# Mutating a minibinder against a Tim44-like protein

The starting design is a helical minibinder of 64 residues, set against a Tim44-like domain-containing protein from Burkholderiaceae.

Target sequence: MKNDKRTDSFLTFARTSFLLMQRLWDAGDMEQIRKLVSARLQSRLERDLAARGDRINHTEVKRLDLELIPNSADEIGATVSVRFRGEMREDTDAAIERFEDIWHFLRIDNNEDGWQIDDIEIVI

Starting design: MTEEERERIRERRERLEAQLEVLYRKAAARGVPDPEDVPRKFGYLHIRIAAIEVALEDLAAEEQ

Computed backbone of the complex, before any changes:
């Protein structure tokens, strides 16, 4: 069964957002992170990044598979959820670790193409 | 607050706490047992922890 074009476009956006978030966090670029994350997450990440100081982190995503969670939008279509599965190497260990997480994206009012990262769950 | 709402909040808190424990246990296995050091030592592991802790803070605020 064929995915529709809107689903494919959202998954492309979600993949880009995932990879960009890792690069921006690695670089400590809070100015650009503010554009990607909802207000709920911004103040926490800003505080944590200030505590990190000048250190540059180096994340390498080795495998990344995405799946749109069916019926993930709430009644007004303000939230979409994506399952991310893959493997990555974080800076400090060099070990490749597997992950499976669900990201919740929140639509920005007055912008049909604007979405921000609002929440992350892990699959346990 | 109704009993149904109270139960839903408790169940979500328990789930979030279980997820958080998994992530802090991963940090400890990588040699960083002190939660205060995690933001300085990790990338994606920390991003997940931060999101879950914000969710727990929001949940606590709903109880007020």
């Amino acid at each position: 069964m064929k995915n529709d074009k809107r689903t494919d476009s959202f998954l492309t956006f979600a993949r880009t957002s995932f990879l960009l978030m890792q690069r921006l966090w690695d670089a400590g670029d809070m100015e650009q992170i503010r554009k990607l994350v909802s207000a709920r997450l911004q103040s926490r990440l800003e505080r944590d990044l200030a505590a990190r100081g000048d250190r540059i982190n180096h994340t390498e995503v080795k495998r990344l598979d995405l799946e749109l969670i069916p019926n993930s939008a709430d009644e007004i279509g303000a939230t979409v959820s994506v399952r991310f599965r893959g493997e990555m190497r974080e800076d400090t260990d060099a070990a490749i670790e597997r992950f499976e997480d669900i990201w919740h994206f929140l639509r920005i009012d007055n912008n049909e193409d604007g979405w921000q990262i609002d929440d992350i769950e892990i699959v346990i | 607050m109704t009993e149904e709402e109270r139960e839903r909040i408790r169940e979500r808190r328990e789930r979030l706490e279980a997820q958080l424990e998994v992530l802090y246990r991963k940090a400890a296995a990588r040699g960083v047992p002190d939660p205060e050091d995690v933001p300085r030592k990790f990338g994606y592991l920390h991003i997940r922890i931060a999101a879950i802790e914000v969710a727990l803070e929001d949940l606590a605020a709903e109880e007020q």

The binder's first helix lies along a target strand, meeting Asp119, Glu121 and Ile122. Its second helix touches the target's Asp48, Ala51 and Arg52. Its third begins between the target's helices and sheet, near Trp25, Met88 and Glu90, and runs on past the target's Arg44, Leu41 and Arg40.

Nothing here has been measured: all structures and effects on binding are computed. Each design adds binder mutations to the parent sequence, the best found up to that point.

## Glu53Phe

Is Glu53Phe a gain or a loss for binding? A loss, as predicted. In the third helix, Glu53 forms a salt bridge with the target's Arg44. Phenylalanine still rests against that arginine but cannot pair with its charge, which probably accounts for the decline.

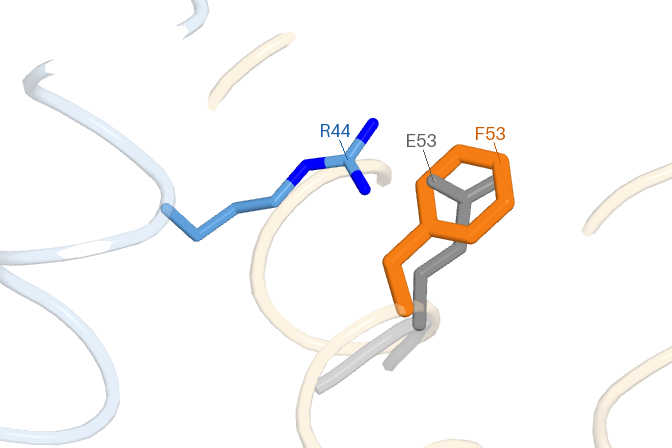
Glu53Phe beside the target's Arg44, with the old side chain gray, the new one orange and target residues blue. These views use one predicted model apiece and draw its polar contacts as dashes; the text counts only contacts that most of the models share.

## Lys41Ile and Arg48Ala

Do Lys41Ile and Arg48Ala give the target a stronger partner? No, a far weaker one is predicted, with no reliable placement. Lys41, in the second helix, only grazes the target, whereas Arg48, in the third, pairs with the target's Asp101 and leans on Ile122. Alanine can supply neither that charge nor that reach, making it the likelier, though unproven, cause.

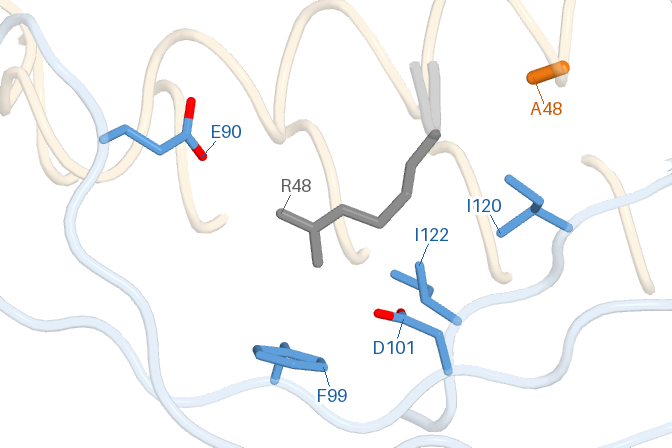
Arg48Ala laid onto the parent's pose, near the target's Phe99, Asp101 and Ile122.

## Val54Asp

If the binder carried Val54Asp, would binding get stronger? No, it is expected to weaken sharply. Val54, in the third helix, nestles among the target's Arg40, Leu41 and Arg44. Aspartate gains a salt bridge to that Arg40 but loses the leucine, suggesting that nonpolar contact is worth more here than a charge pair.

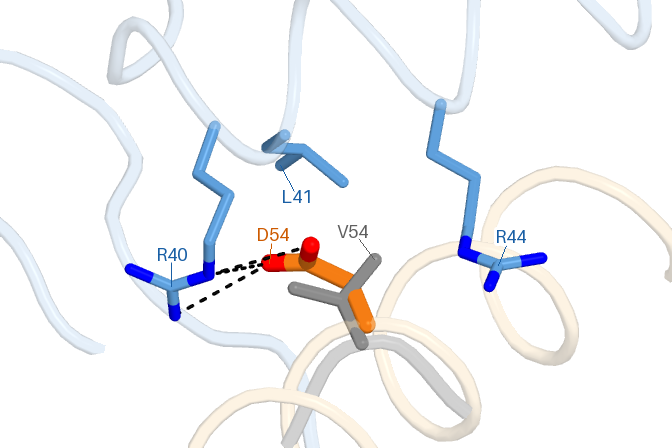
Val54Asp with the target's Arg40, Leu41 and Arg44.

## Val54Trp

Does Val54Trp tend to improve or spoil binding? It tends to spoil predicted binding. Tryptophan leaves the target's Arg40, reaches Leu45 and hydrogen-bonds to Asp48. The binder shifts, and its first helix loses bonds to the target's Asp119 and Ile122. The ring seems too large for valine's place.

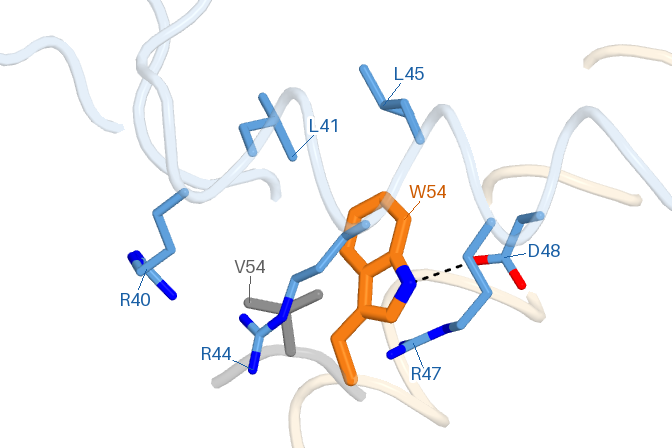
Val54Trp with the target's Arg40, Leu41, Arg44, Leu45 and Asp48.

## Lys41Met and Ala51Glu

Are Lys41Met and Ala51Glu a gain or a loss? Seemingly a large loss: the model cannot place the binder with confidence. Lys41 has little contact to give up, but Ala51, in the third helix, sits against the target's Ile120. Glutamate may crowd that nonpolar spot with a charge, although the two mutations cannot be judged separately.

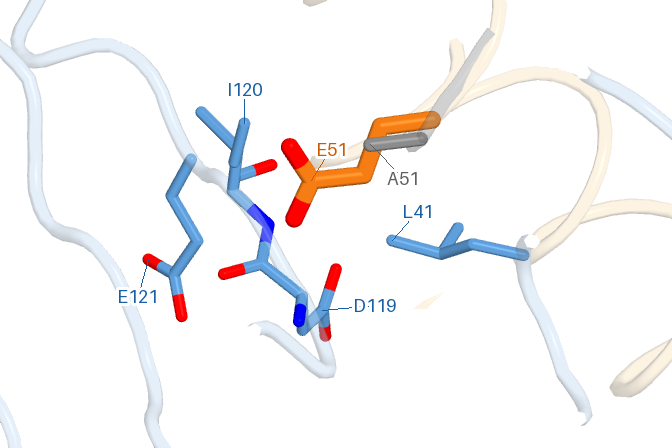
Ala51Glu laid onto the parent's pose, near the target's Leu41, Asp119 and Ile120.

## Tyr44Glu and Ala55Ser

Do Tyr44Glu and Ala55Ser make a stronger partner? No, a much weaker one in the model, with an uncertain pose. Both lie in the third helix, where Ala55 hardly meets the target. Tyr44 fills a pocket lined by the target's Phe18, Gln22, Met88 and Phe99, hydrogen-bonding to Asp101 and Trp103. Glutamate plausibly suits neither the greasy lining nor the nearby acid.

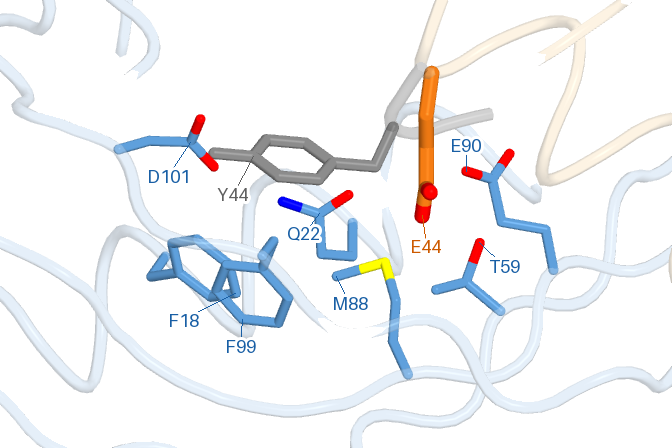
Tyr44Glu laid onto the parent's pose, among the target's Phe18, Met88, Phe99 and Asp101.

## Tyr44Met and Leu45His

With Tyr44Met and Leu45His, would binding get stronger? No, predicted binding stays about the same, and the parent sequence is kept. Methionine lacks tyrosine's side-chain hydrogen bonds but still touches the target's Gln22, Met88 and Trp103. Both positions keep their backbone bonds to the target's Glu90. In this pairing, at least, a flexible nonpolar chain can apparently replace the ring.

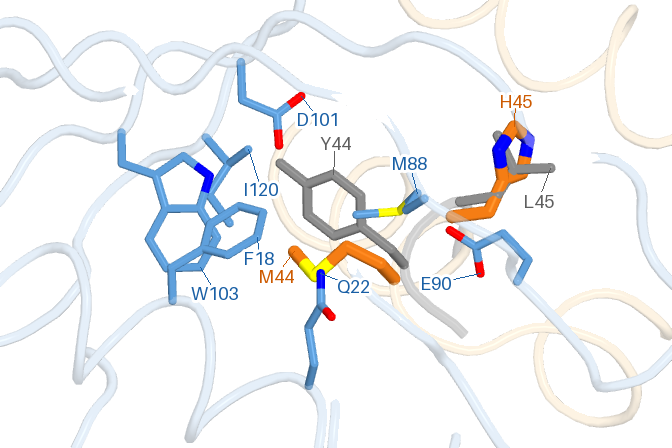
Tyr44Met and Leu45His with the target's Gln22, Met88, Glu90 and Trp103.

## Arg40Lys

Does Arg40Lys tend to improve or spoil binding? It tends to improve predicted binding, and this design becomes the parent sequence. In the second helix, the binder's Arg40 lies against the target's Ala51 and Arg52; lysine instead bonds through its backbone to the target's Arg55. The binder's Phe42 gains backbone bonds to the target's Trp25 and Asn57, though Tyr44 loses some pocket contacts. The slimmer side chain may let this stretch of backbone settle closer.

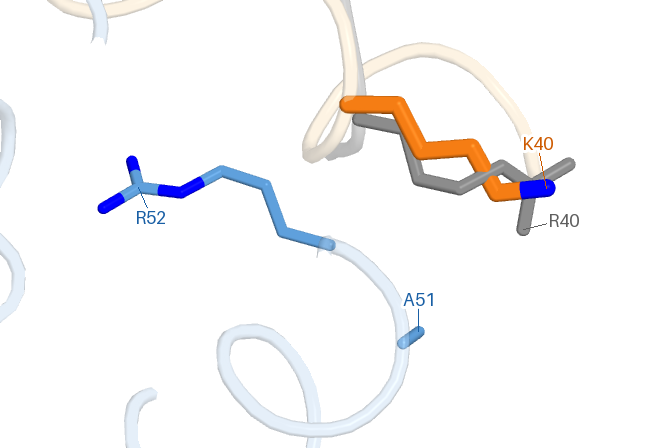
Arg40Lys beside the target's Ala51 and Arg52.

## Leu23Trp and Lys40Trp

Are Leu23Trp and Lys40Trp a gain or a loss? A heavy predicted loss, leaving no dependable pose. In the parent sequence, Leu23 of the first helix touches the target's Ile122, and Lys40 bonds to the target's Arg55. Either bulky ring could obstruct that fit.

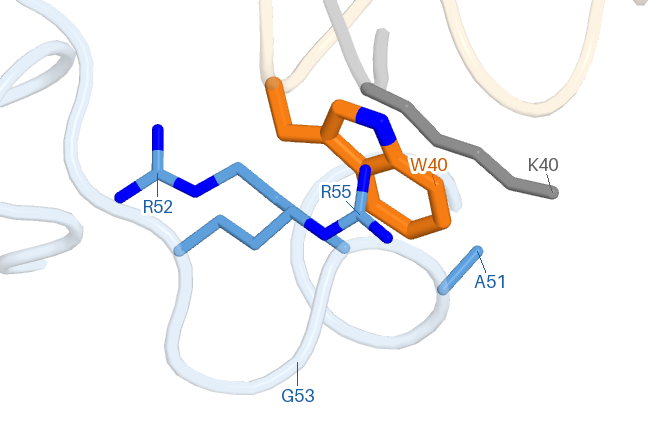
Lys40Trp near the target's Ala51, Arg52, Gly53 and Arg55.

## Gln19Glu and Leu23Gln

Do Gln19Glu and Leu23Gln give the target a stronger partner? No, a weaker one is expected. Both new side chains in the first helix still touch the target's Ile122, but Gln19's hydrogen bonds to that residue's backbone and to Glu121 disappear. Glutamate lacks the amide's hydrogen donor and may repel Glu121, while glutamine is a less greasy neighbour for isoleucine. Either could contribute.

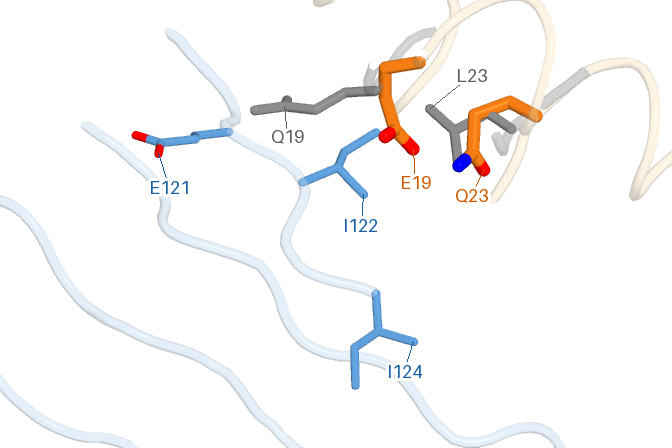
Gln19Glu and Leu23Gln with the target's Glu121, Ile122 and Ile124.

## Tyr44Arg and Ala51Leu

If the binder carried Tyr44Arg and Ala51Leu, would binding strengthen? No, it is predicted to weaken greatly, and no convincing pose emerges. Arginine brings charge to tyrosine's place by the target's Met88 and Phe99. Leucine adds bulk where Ala51 already meets the target's Leu41 and Ile120. Both are plausible misfits.

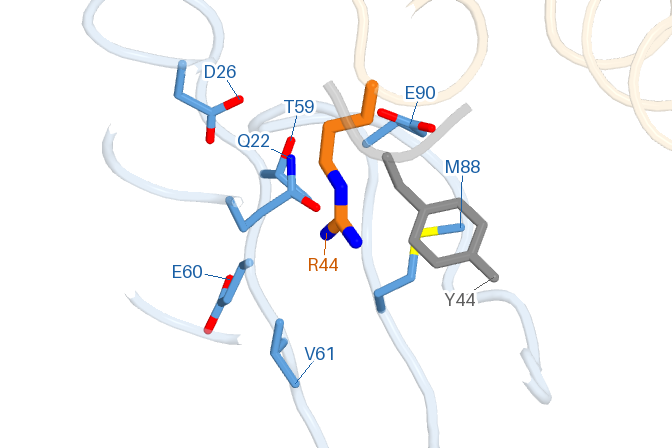
Tyr44Arg laid onto the parent's pose, near the target's Gln22, Asp26, Met88 and Glu90.

## Ala50Glu

Does Ala50Glu tend to improve or spoil binding? It spoils predicted binding badly, with no trustworthy placement. Ala50, in the third helix, sits against the target's Arg44. An acid might seem a natural partner, but there may be too little room, and the target's Asp48 is also close.

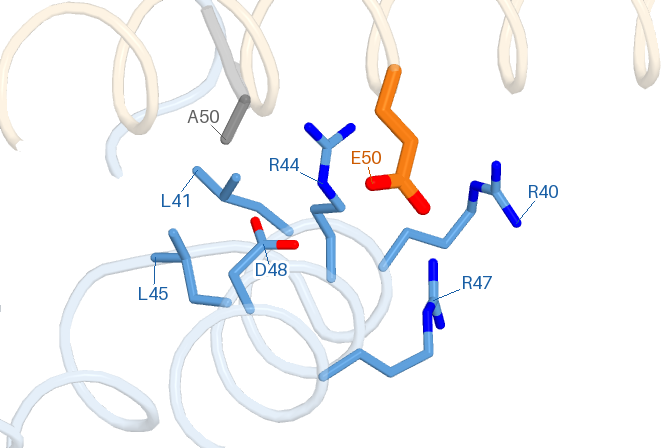
Ala50Glu laid onto the parent's pose, near the target's Leu41, Arg44, Leu45 and Asp48.

## Ile47Ala and Val54Ala

Are Ile47Ala and Val54Ala a gain or a loss? Seemingly a large loss, as the model finds no clear pose. In the third helix, Ile47 contacts the target's Met21, Gln22 and Trp25, while Val54 covers the target's Leu41. Trimming both probably removes too much nonpolar surface, though the share of each is unknown.

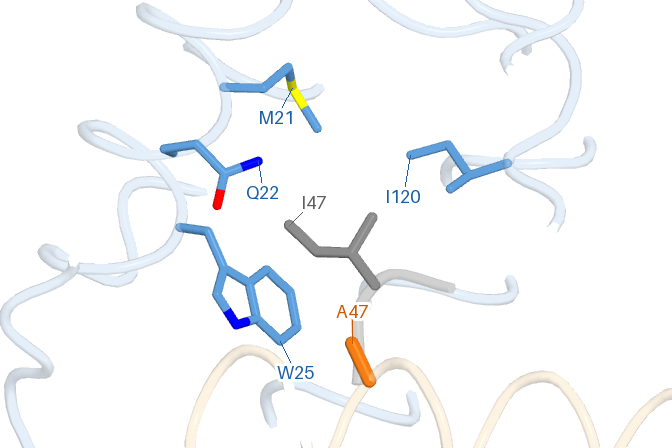
Ile47Ala with the target's Met21, Gln22, Trp25 and Ile120.

## Tyr44Arg and Leu45Tyr

Do Tyr44Arg and Leu45Tyr make a stronger partner? No, a far weaker one is predicted. The binder shifts, and both new residues rest against the target's Glu90 without the former backbone bonds. Position 44 no longer reaches the target's Met88, Phe99 or Asp101. This fits a pocket that disfavors charge, although Leu45Tyr may contribute.

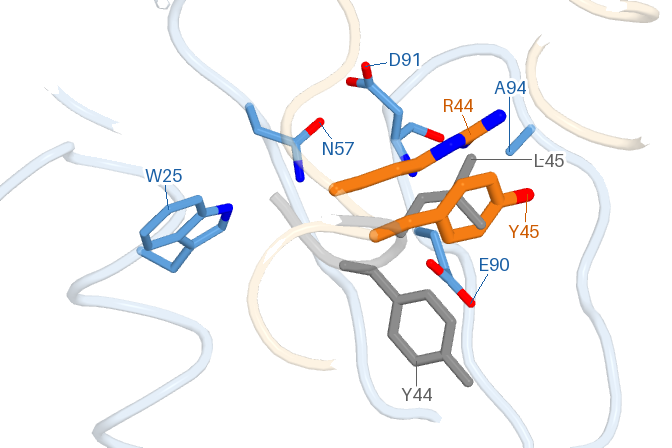
Tyr44Arg and Leu45Tyr, with the old binder laid onto the new pose, near the target's Trp25, Asn57 and Glu90.

## Pro39Ala

With Pro39Ala, would binding get stronger? No, computed binding stays about level, so the parent sequence stands. Alanine touches the target's Asp48 from the second helix just as proline does. Contacts elsewhere are both gained and lost, and proline's rigid ring seems dispensable.

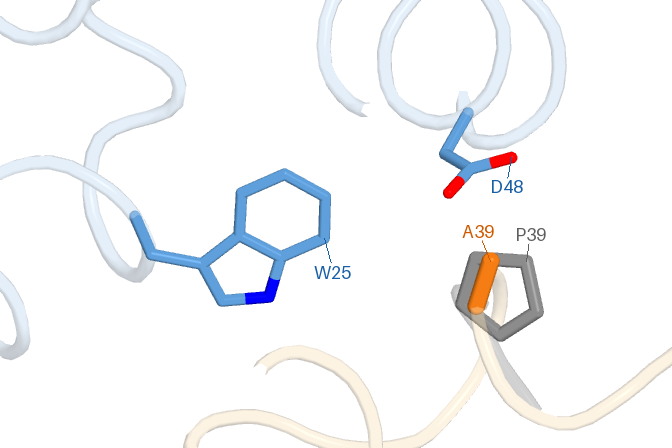
Pro39Ala beside the target's Trp25 and Asp48.

## Gln19Val

Does Gln19Val tend to improve or spoil binding? It severely spoils predicted binding. Valine is short and has no polar group to bond with the target's Glu121 or the backbone of Ile122. It makes no lasting target contact, and the binder adopts a different pose, suggesting that glutamine helps hold the first helix in place.

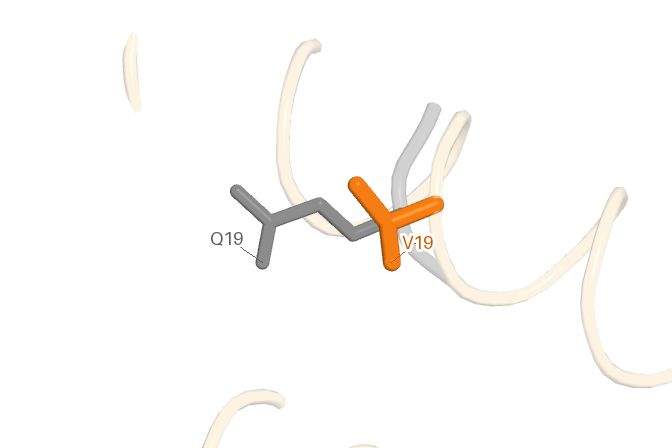
Gln19Val, with the old binder laid onto the new pose and no target residue near enough to draw.

## Lys26Glu and Asp58Glu

Are Lys26Glu and Asp58Glu a gain or a loss? A predicted gain, and both pass into the parent sequence. In the third helix, Glu58 keeps aspartate's salt bridge to the target's Arg40, perhaps more comfortably with its longer reach. In the first, Lys26 only brushes the target's Arg98, while Glu26 sits near the like-charged Glu97, normally a drawback. The binder's Tyr44 regains pocket contacts, but bonds to the target's Glu121 are lost. The contacts do not clearly explain the gain or credit either mutation.

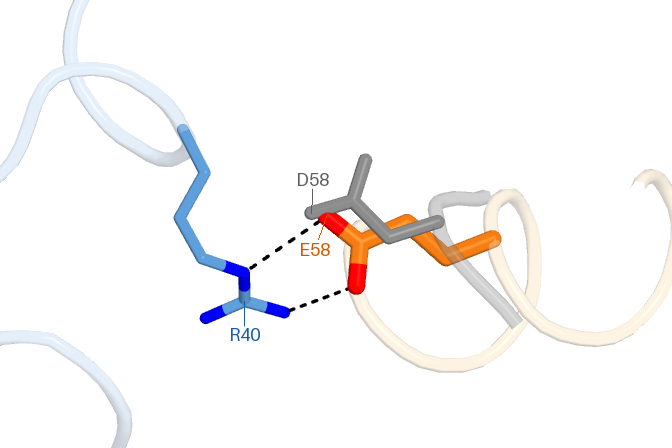
Asp58Glu beside the target's Arg40.

## Gln19Tyr

Does Gln19Tyr give the target a stronger partner? No, a much weaker one is expected. Tyrosine lies against the target's Ile122 and Ile124 but gives up the hydrogen bond to Ile122's backbone. Glutamate and valine lose that bond too, so it probably matters more than added surface.

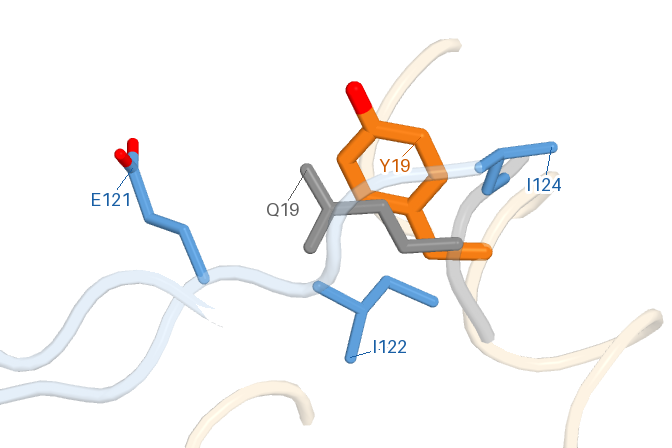
Gln19Tyr with the target's Glu121, Ile122 and Ile124.

## Val54Tyr

If the binder carried Val54Tyr, would binding strengthen? No, the model has it weakening sharply. Tyrosine keeps valine's neighbours, the target's Arg40, Leu41 and Arg44, and adds a hydrogen bond to that Arg40's backbone. Yet the binder's Pro39 loses touch with the target's Asp48, and His46 loses its hydrogen bond there. As with tryptophan, bulk seems to disturb the wider fit.

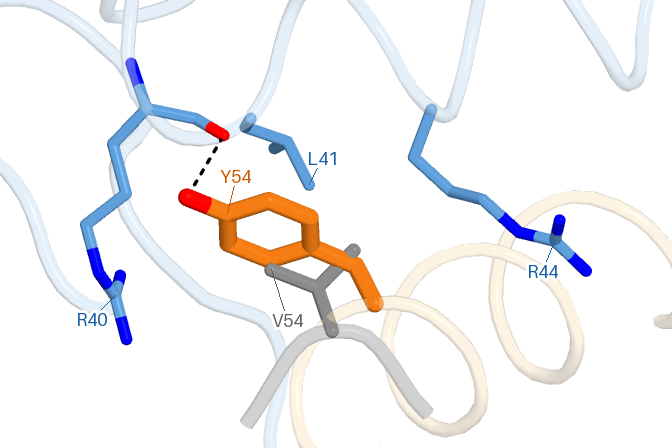
Val54Tyr with the target's Arg40, Leu41 and Arg44.

## The resulting design

The best design overall carries Lys26Glu, Arg40Lys and Asp58Glu. It is predicted to bind far better than the starting design, with a confidently modelled interface.

Final sequence: MTEEERERIRERRERLEAQLEVLYREAAARGVPDPEDVPKKFGYLHIRIAAIEVALEELAAEEQ

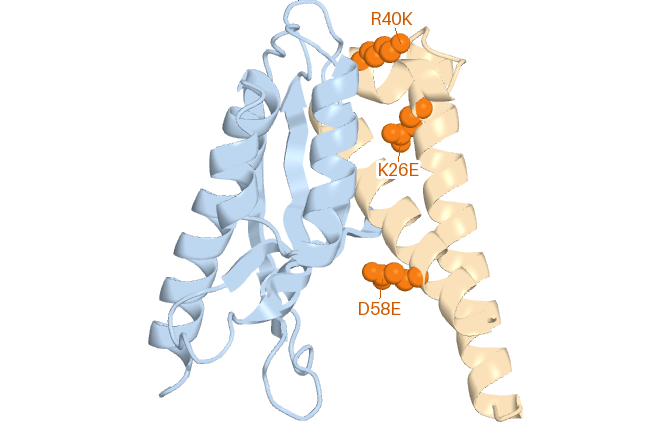
The final complex, with the target pale blue, the binder pale orange and side chains that differ from the start as orange spheres.

## What this target wants from a binder

The predictions favor a closely fitted third helix. Binder position 54 suits a compact nonpolar side chain such as valine against the target's Leu41, and position 50 suits alanine. Glu53 and Glu58 supply acids for the target's Arg44 and Arg40. Position 44 appears to want an uncharged pocket filler, tyrosine or possibly methionine, with the nearby backbone bonded to the target's Glu90. Paired mutations suggest, less firmly, keeping Ile47 against the target's Trp25, Arg48 against Asp101 and a small Ala51 against Ile120.

In the first helix, the predictions favor glutamine at 19 for its bond to the backbone of the target's Ile122, and probably leucine at 23. In the second, they prefer lysine to arginine at 40 and tolerate alanine at 39. Glutamate at 26 is supported only together with Glu58.

They disfavor rings or an acid at 54, glutamate at 50, losing the acid at 53 or the amide at 19, and probably charge at 44 or bulk at 51. A new salt bridge or hydrogen bond does not appear to repay a disturbed fit.